Swapping residues in a minibinder for a Spirosoma DUF4390 protein

The target is a DUF4390 domain-containing protein from Spirosoma: MPTFNLQRFFLVQFLILSTIGHVLAQQTPDVRQVRWGFSPKQVKEAESSKLTSKKTEKLVYARVPLINRTVGLEYTFNGDSLLSASYYYYMTAAITQADVMAARTELDSLLQEKYGPGKTAKVGEILNKVWLTPRTQISLSLGNVDRGWSLELVYLCRVYPGQPANAGWKPRKDIPDL

The starting minibinder is: MLSFEERIDIIKKVFKSLSSSSGGSPRFRKYKAFFLIYVVYAEVNDIDIEDEEITKKFLKEFKKIF

The two are predicted to dock like this:
């Protein structure tokens, strides 16, 4: 006496499990909602923030929310292929030294949660911290060398642009936009 | 994985055009580009970038580049 519920239940569970596995294998962005090798069109479609300027091989989004702050974001391309994404946060009349220092502390904490312990190196007056994933070099840099405090977070491609994601690697924690 | 030279070329491209970005210090960006190159060099040569003496030696050897 097979029942509709038993046979249909197993078919539905199989479809759910297959879909979950397929999505997990295909969907990891490298940063934000973009992957290395994206074209400028693909980046513009994936990026929800307002495009501020378009320059030779760059897209600039000057006002992007991150860590309850407004920061700059810049994407860099080689021709049609995304190579890098950089967040920047600089002292201005409205952004104080304390703001920049607090932002660095918050980013450092979040990046450590997501990627594990980073490595710290001081180069001149610039404090740097780096994390490496199989696909990305991530560098957080803080310094004041001549124009006030600057904070930059740079994601650099380590793989051939367009190379598929490694199915076996994932961050320690899924923290959006980092 | 990209080669050493390919990764250096990416860094150069990223930072060549940063001179046209608004607001940033050229000197800050020069030191940042140097650090990004150093990370690639250290990875290839199995160098611990947290070692201050090795980092100082690398700066001396590559000060001509910047």
């Amino acid at each position: 006496m097979p029942t509709f519920n038993l046979q249909r239940f197993f078919l539905v569970q199989f479809l759910i499990l297959s879909t979950i596995g397929h999505v997990l294998a295909q969907q990891t962005p490298d940063v934000r909602q973009v992957r290395w090798g994206f074209s400028p069109k693909q980046v513009k479609e994936a990026e929800s923030s307002k495009l501020t300027s378009k320059k030779t091989e760059k897209l600039v989004y000057a006002r992007v929310p991150l860590i309850n702050r407004t920061v700059g974001l810049e994407y860099t391309f080689n021709g049609d292929s995304l190579l890098s994404a950089s967040y920047y946060y600089y002292m201005t009349a409205a952004i104080t030294q304390a703001d920049v220092m607090a932002a660095r502390t918050e980013l450092d904490s979040l990046l450590q949660e997501k990627y594990g312990p980073g490595k710290t190196a001081k180069v001149g007056e610039i404090l740097n911290k780096v994390w490496l994933t199989p696909r990305t070099q991530i560098s957080l840099s803080l310094g004041n060398v001549d124009r006030g405090w600057s904070l930059e977070l740079v994601y650099l491609c380590r793989v051939y642009p367009g190379q598929p994601a490694n199915a076996g690697w994932k961050p320690r924690k899924d923290i959006p936009d980092l | 994985m990209l080669s050493f030279e390919e990764r250096i070329d990416i860094i150069k491209k990223v930072f060549k055009s940063l001179s046209s970005s608004s607001g940033g210090s050229p000197r800050f960006r020069k030191y940042k580009a140097f650090f990004l190159i150093y990370v690639v060099y250290a990875e290839v040569n199995d160098i611990d970038i947290e070692d201050e003496e090795i980092t100082k030696k690398f700066l001396k050897e590559f000060k001509k580049i910047f």

All structures and binding outcomes here come from computation, and none has been measured.

Q: Claim: M1K+L2H+E6V+E43Y and the parent sequence, meaning the best design so far, are predicted to bind about equally. True or false?

A: True, about equally. The binder's N-terminus lets go of target R158, V159 and Y160. In helix 2, Y43 gives up a salt bridge to target R158 and leans on L132. The binder repositions, gaining a hydrogen bond to target E74 and a salt bridge to D146, which may compensate. The parent sequence stays.

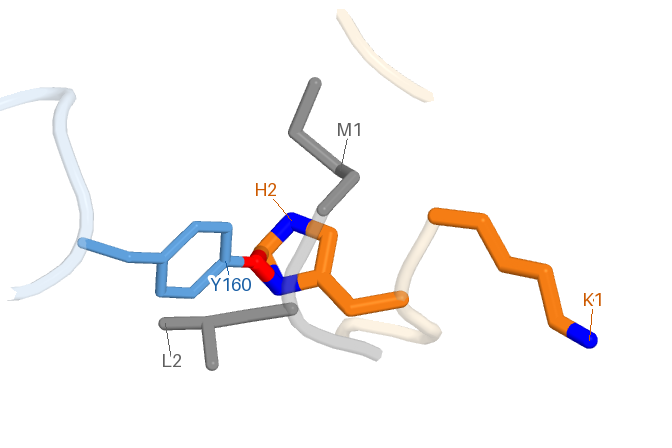
L2H and M1K near target Y160, with the old binder laid onto the new pose, old side chains gray, new ones orange and target residues blue. Only one of the repeated predictions is pictured each time, with dashes for its possible hydrogen bonds; the discussion ignores those that don't recur across predictions.

Q: Could I trouble you to assess whether M1L+E6H+F28L+F35Y makes a better or a worse binder?

A: A far worse one, by prediction, so it is dropped. In helix 2, F28 spreads across target I126, S141, L142, G143, S150 and E152, while the smaller leucine reaches only V145 and S150. Y35 gains backbone hydrogen bonds but leaves target V130, and H6 loses the bond to target Y160. Losing the broad ring at 28 is a plausible cause.

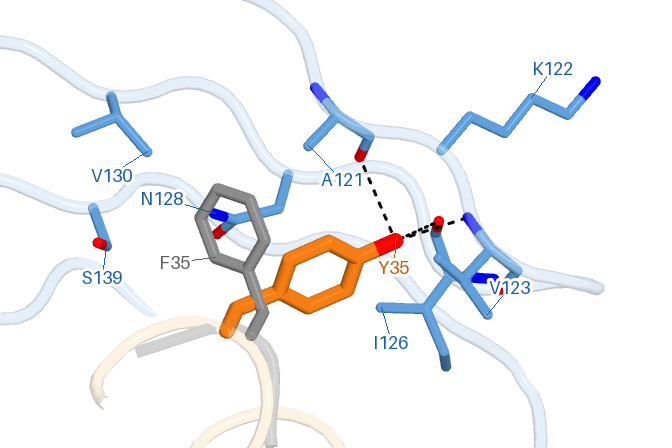
F35Y among target A121, V123, I126, N128 and V130.

Q: Would you tell me whether L18E+V40S is predicted to bind more tightly or more loosely than the parent sequence?

A: Neither; it binds about as well in the model and is not kept. Position 18 in helix 1 only grazes target K58, and position 40 in helix 2 only grazes Q137, before and after. Such marginal positions probably have little to lose by turning polar.

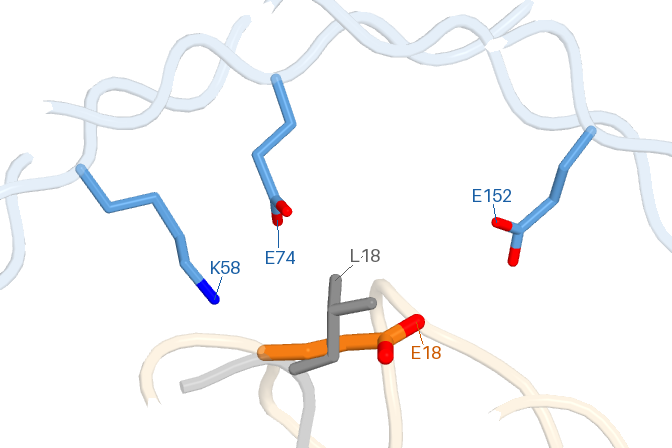
L18E near target K58, E74 and E152.

Q: Assuming E6S+R7L+S21D+L59N were built, would it beat the parent sequence?

A: Probably not; it is predicted to fall short. Helix 1 loses the hydrogen bonds from E6 to target Y160 and from R7 to target Q137, and the N-terminus slips off R158. D21 stays peripheral. In helix 3, N59 adds a bond to the backbone of target G124, apparently too little in return.

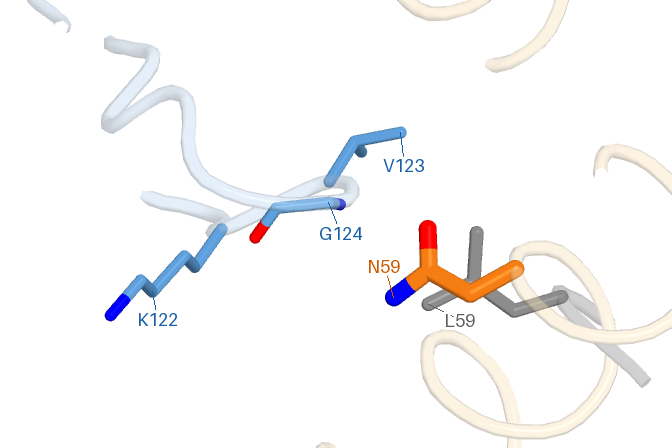
L59N beside target K122, V123 and G124.

Q: Claim: M1W+E6T+K32W+E50Q and the parent sequence are predicted to bind about equally. True or false?

A: False; the candidate is predicted to bind worse. K32 in helix 2 forms a salt bridge with target E152, whereas tryptophan keeps only the contact with V154. Loop residue Q50 loses a hydrogen bond to target T120, nearby D48 loses its bridge to K119, and W1 and T6 hold little. The cost may be shared among these losses.

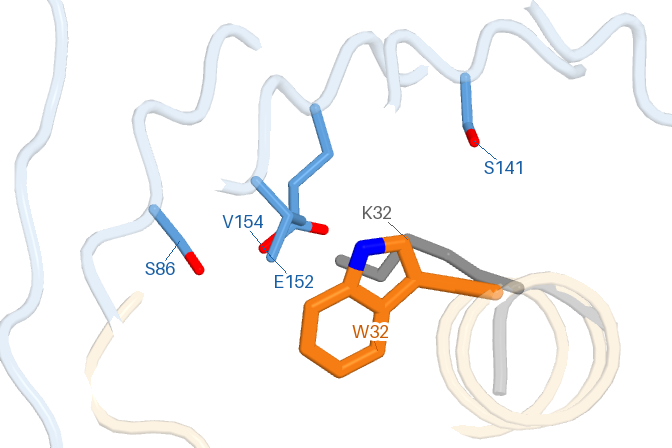
K32W with target S86, S141, E152 and V154.

Q: Does S25Q+F28Q turn this into a better or a worse binder?

A: A worse binder, the model says. Loop residue S25 hydrogen bonds to target D146, which the longer glutamine merely brushes. Q28 touches target I126 and V145 but abandons most of the strand surface under the phenylalanine. This again suggests that the patch favors a flat, nonpolar ring, although neither swap is tested alone.

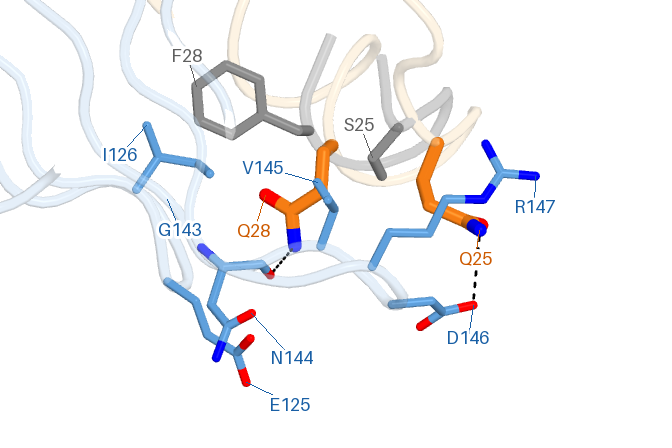
F28Q and S25Q near target I126, G143, V145, D146 and R147.

Q: Would you be so kind as to say whether G23I+L36N binds more tightly or more loosely?

A: More tightly, by prediction, and it becomes the parent sequence. In the loop, isoleucine rests against target Y90, which glycine hardly reaches. In helix 2, N36 keeps leucine's backbone bond to target Q137 and its contact with L156, and adds side-chain hydrogen bonds to Q137 and S139. An amide seems well suited to these polar strand residues, though the swaps arrive together.

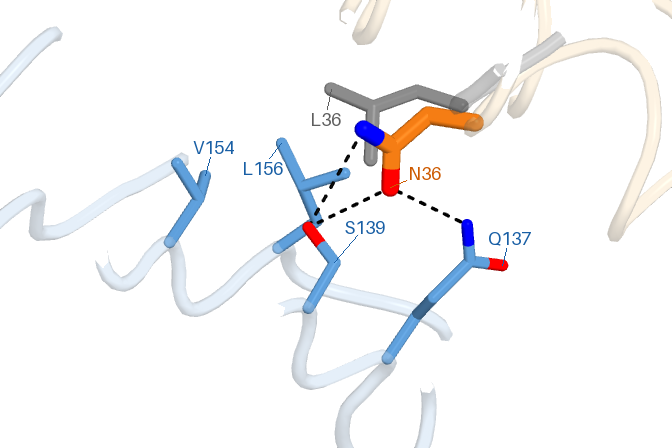
L36N with target Q137, S139, V154 and L156.

Q: If V40N+E50Y were built, would it outdo the parent sequence?

A: Probably not; its predicted binding is weaker. N40 gains a hydrogen bond to target Q137, while binder R7 loses its own, so the two may compete. Y50 bonds to the backbone of target G118 instead of T120, and removes a negative charge beside K119.

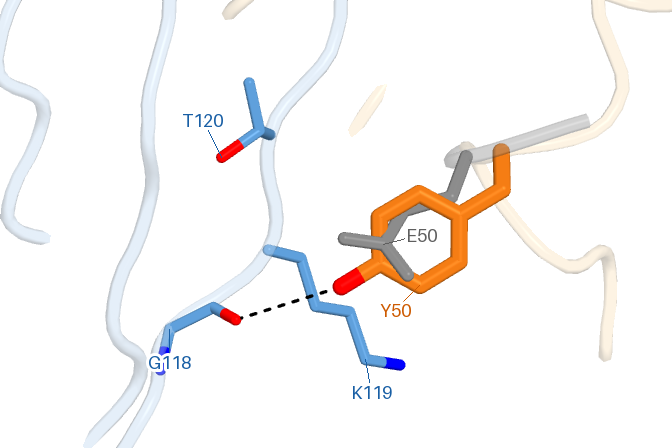
E50Y beside target G118, K119 and T120.

Q: Claim: S19D+I23M and the parent sequence are predicted to bind about equally. True or false?

A: True, so the parent sequence stays. D19 in helix 1 settles against target K58, a reasonable neighbor for an acid, while M23 keeps only a faint touch on target Y90. Either the changes offset each other or neither matters much.

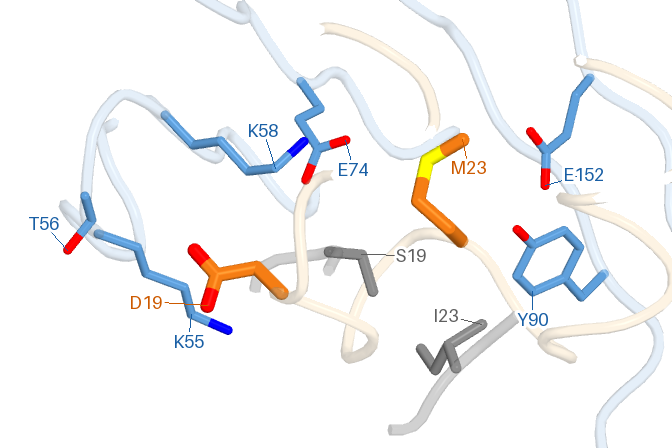
I23M and S19D near target K58, E74 and Y90, with the old binder laid onto the new pose.

Q: Can you assess whether V14I+I23G makes a better or a worse binder?

A: Neither; it stays comparable in the model and is set aside. In helix 1, I14 still sits on target T76 and S84, and binder I11 takes over the contact with L156. Glycine at 23 gives up target Y90 at no evident cost. That hints that N36 supplies the earlier gain, unless I14 masks a loss.

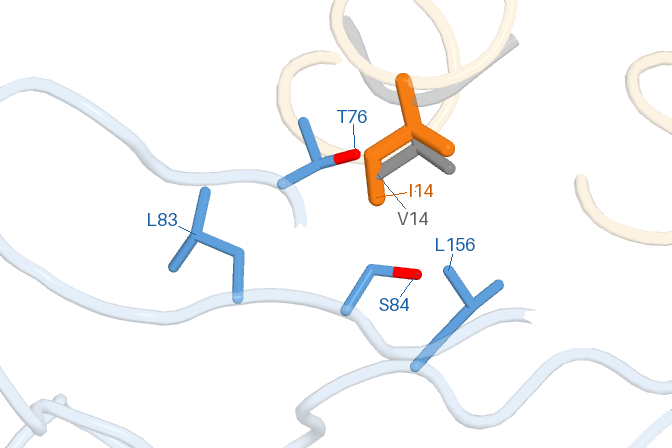
V14I with target T76, L83, S84 and L156.

Q: Would you tell me whether I23Y+E43F binds more tightly or more loosely?

A: Far more loosely, as computed. Y23 lies against target Y88 and Y90, but F43 trades the R158 salt bridge for contact with target L132. The binder moves and its N-terminus leaves R158. Y43 accompanies similar changes without a penalty, so the contacts do not fully explain this drop.

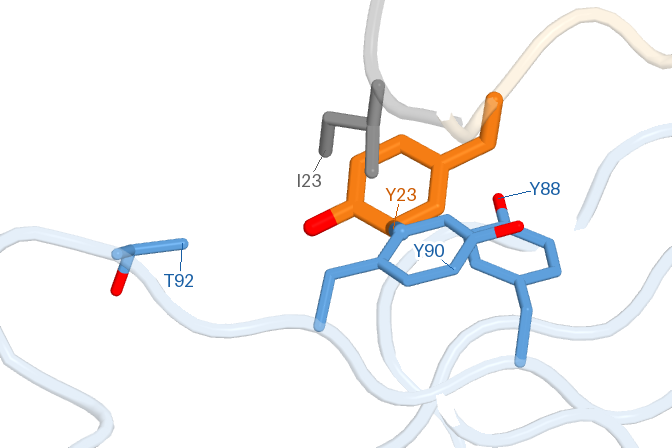
I23Y beside target Y88, Y90 and T92.

Q: Assuming L2Y+K13N+V14D+E43V were built, would it beat the parent sequence?

A: Probably not; it is predicted to fall far short. Y2 finds new contacts around target L83 and P161 but loses the backbone bond to R158. N13 and V43 forfeit salt bridges to target E57 and R158. D14 pairs with target K58, yet puts a negative charge near E74 and gives up valine's snug fit, which is probably costly.

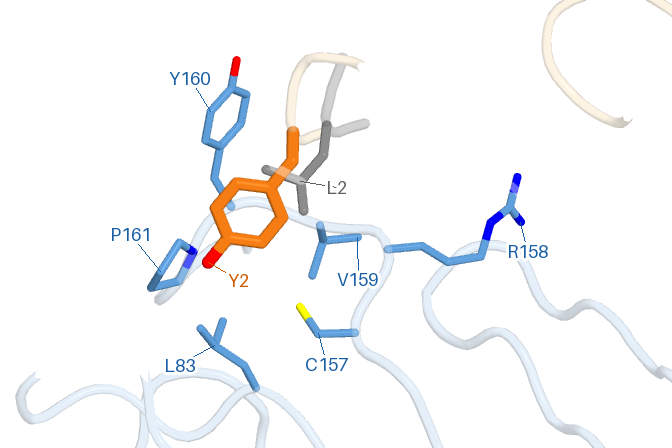
L2Y among target L83, C157, R158, V159, Y160 and P161.

Q: Claim: I10V+Y31N+K32Q+L59I and the parent sequence are predicted to bind about equally. True or false?

A: False; the candidate is predicted to bind better and becomes the parent sequence. In helix 2, N31 stays against target I126 and adds a hydrogen bond to the V123 backbone. Q32 still meets target S141 and E152, without the salt bridge. V10 and I59 keep their contacts with target L83 and V123, respectively, while binder L18 gains E74 and S86. Smaller side chains may let the helices seat better, but no single swap can claim the credit.

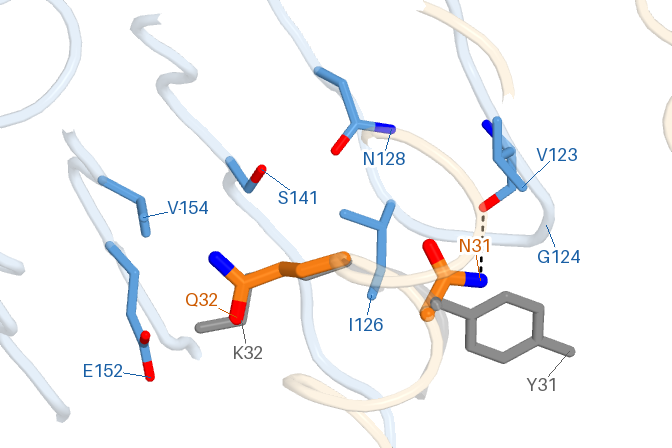
K32Q and Y31N with target V123, I126, S141 and E152.

Q: Could I trouble you to judge whether I23W+I49A makes a better or a worse binder?

A: A worse binder, by prediction. I23 now nestles against target V60 and Y88; tryptophan moves to Y90, and binder R29 loses its hydrogen bond there. In the later loop, alanine scarcely reaches target K119 and A121, which isoleucine covers. Too much bulk at one site or too little at the other could be responsible.

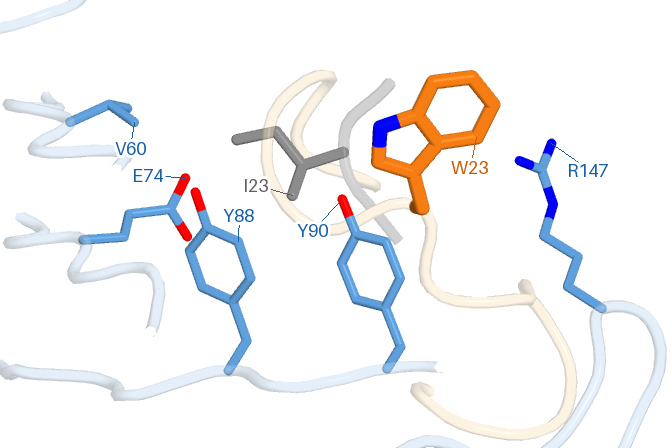
I23W near target V60, Y88 and Y90.

Q: Is M1Y+S21D+F35L+E50Q expected to bind more tightly or more loosely than the parent sequence?

A: More loosely in the model. L35 retains target V123 and N128 and picks up I126, but loses A121 and V130, suggesting that the ring spans this patch better. Y1 leaves target R158 for P134 and V159, D21 stays marginal, and Q50 keeps its contacts but sheds the charge beside target K119.

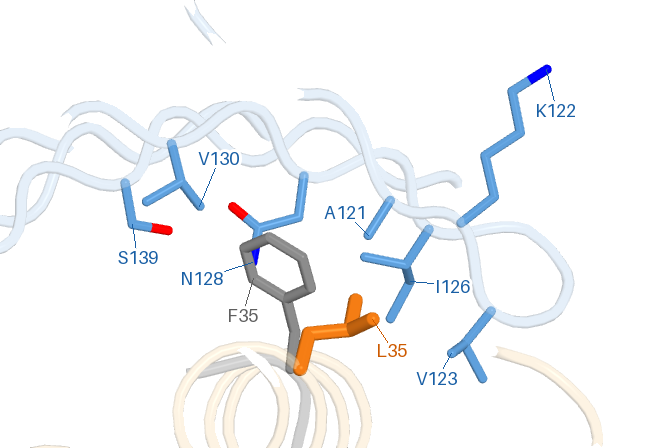
F35L among target A121, V123, I126, N128 and V130.

Q: Supposing S22G+I49V were built, would it beat the parent sequence?

A: Probably not; they are predicted to be even, and nothing is carried forward. Loop residue S22 hardly meets target R147, so glycine sacrifices little. V49 loses target A121 but still lies along K119, so a branched nonpolar side chain may be enough here.

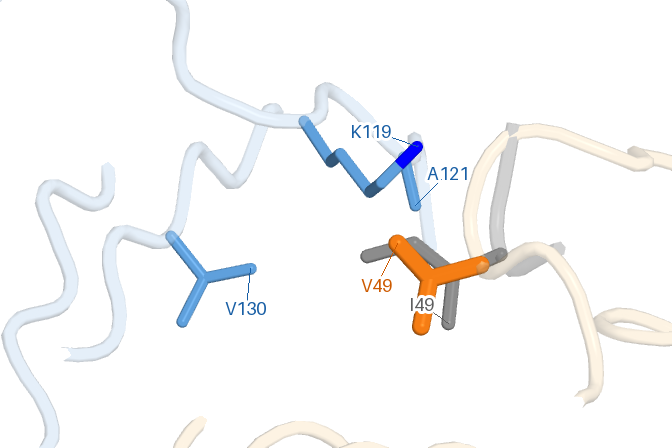
I49V beside target K119, A121 and V130.

Q: Claim: I23L+G24S+R29L+V40P and the parent sequence are predicted to bind about equally. True or false?

A: True, and the parent sequence stays. In helix 2, L29 surrenders arginine's salt bridges to target E74 and E152. The loop appears to compensate: the L23 backbone bonds to target E74 and R147, and S24 bonds to E152. P40 remains at the fringe.

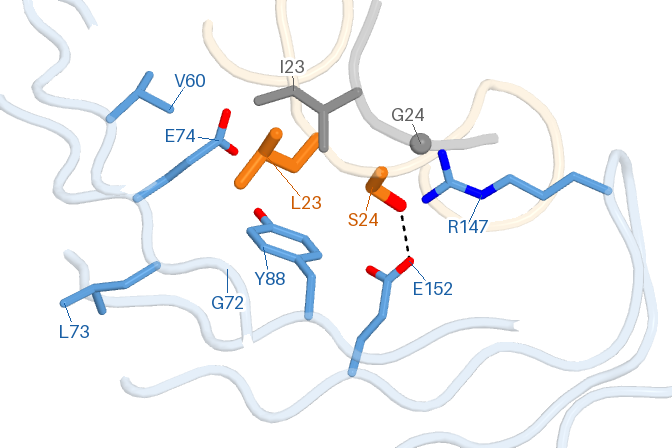
I23L and G24S near target V60, E74, Y88, R147 and E152.

Q: Would you assess whether S20V+N31Q+F35Y+D48T makes a better or a worse binder?

A: A worse binder, as modelled. The longer Q31 misses the backbone of target V123, Y35 loses V123 and V130, and loop residue T48 gives up the salt bridge to target K119. V20 makes no lasting contact. Several losses coincide, so the cause is uncertain.

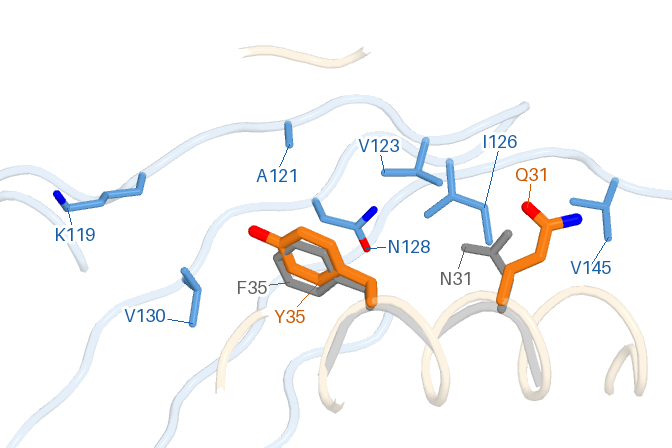
F35Y and N31Q with target A121, V123, I126, N128 and V130.

The best design overall carries I10V+G23I+Y31N+K32Q+L36N+L59I and is predicted, with a confidently modelled interface, to bind far better than the start: MLSFEERIDVIKKVFKSLSSSSIGSPRFRKNQAFFNIYVVYAEVNDIDIEDEEITKKFIKEFKKIF

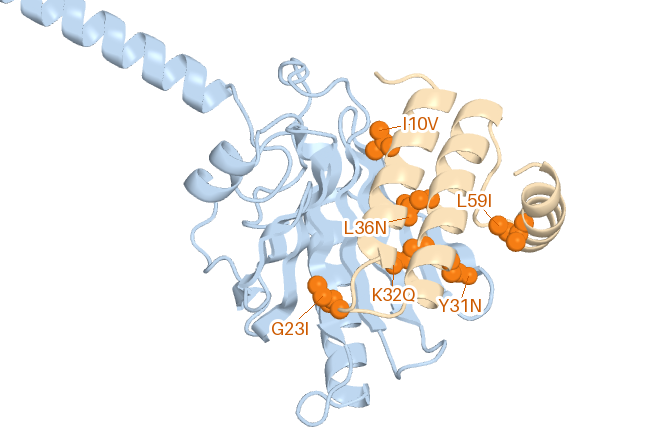
The final complex, with the target pale blue, the binder pale orange and side chains that differ from the start as orange spheres.

So what does this target want? The predictions favor phenylalanines at binder positions 28 and 35, spread across its strands, with compact amides nearby: N31 for the backbone of target V123, Q32 beside E152, and N36 for Q137 and S139. They favor modest aliphatic side chains at binder positions 10, 14, 49 and 59. Around the rim, the best design keeps binder K13 against target E57, E43 against R158, and D48 and E50 beside K119, with its N-terminus along target R158 to Y160.

Position 23 accepts glycine or an aliphatic residue, and the salt bridges from 29 and 32 appear dispensable. The predictions argue against replacing either phenylalanine, putting a large aromatic at 23 or 32, an acid at 14 or alanine at 49, and removing the acids beside target K119. Each of these lessons comes from combined swaps, so it remains an inference.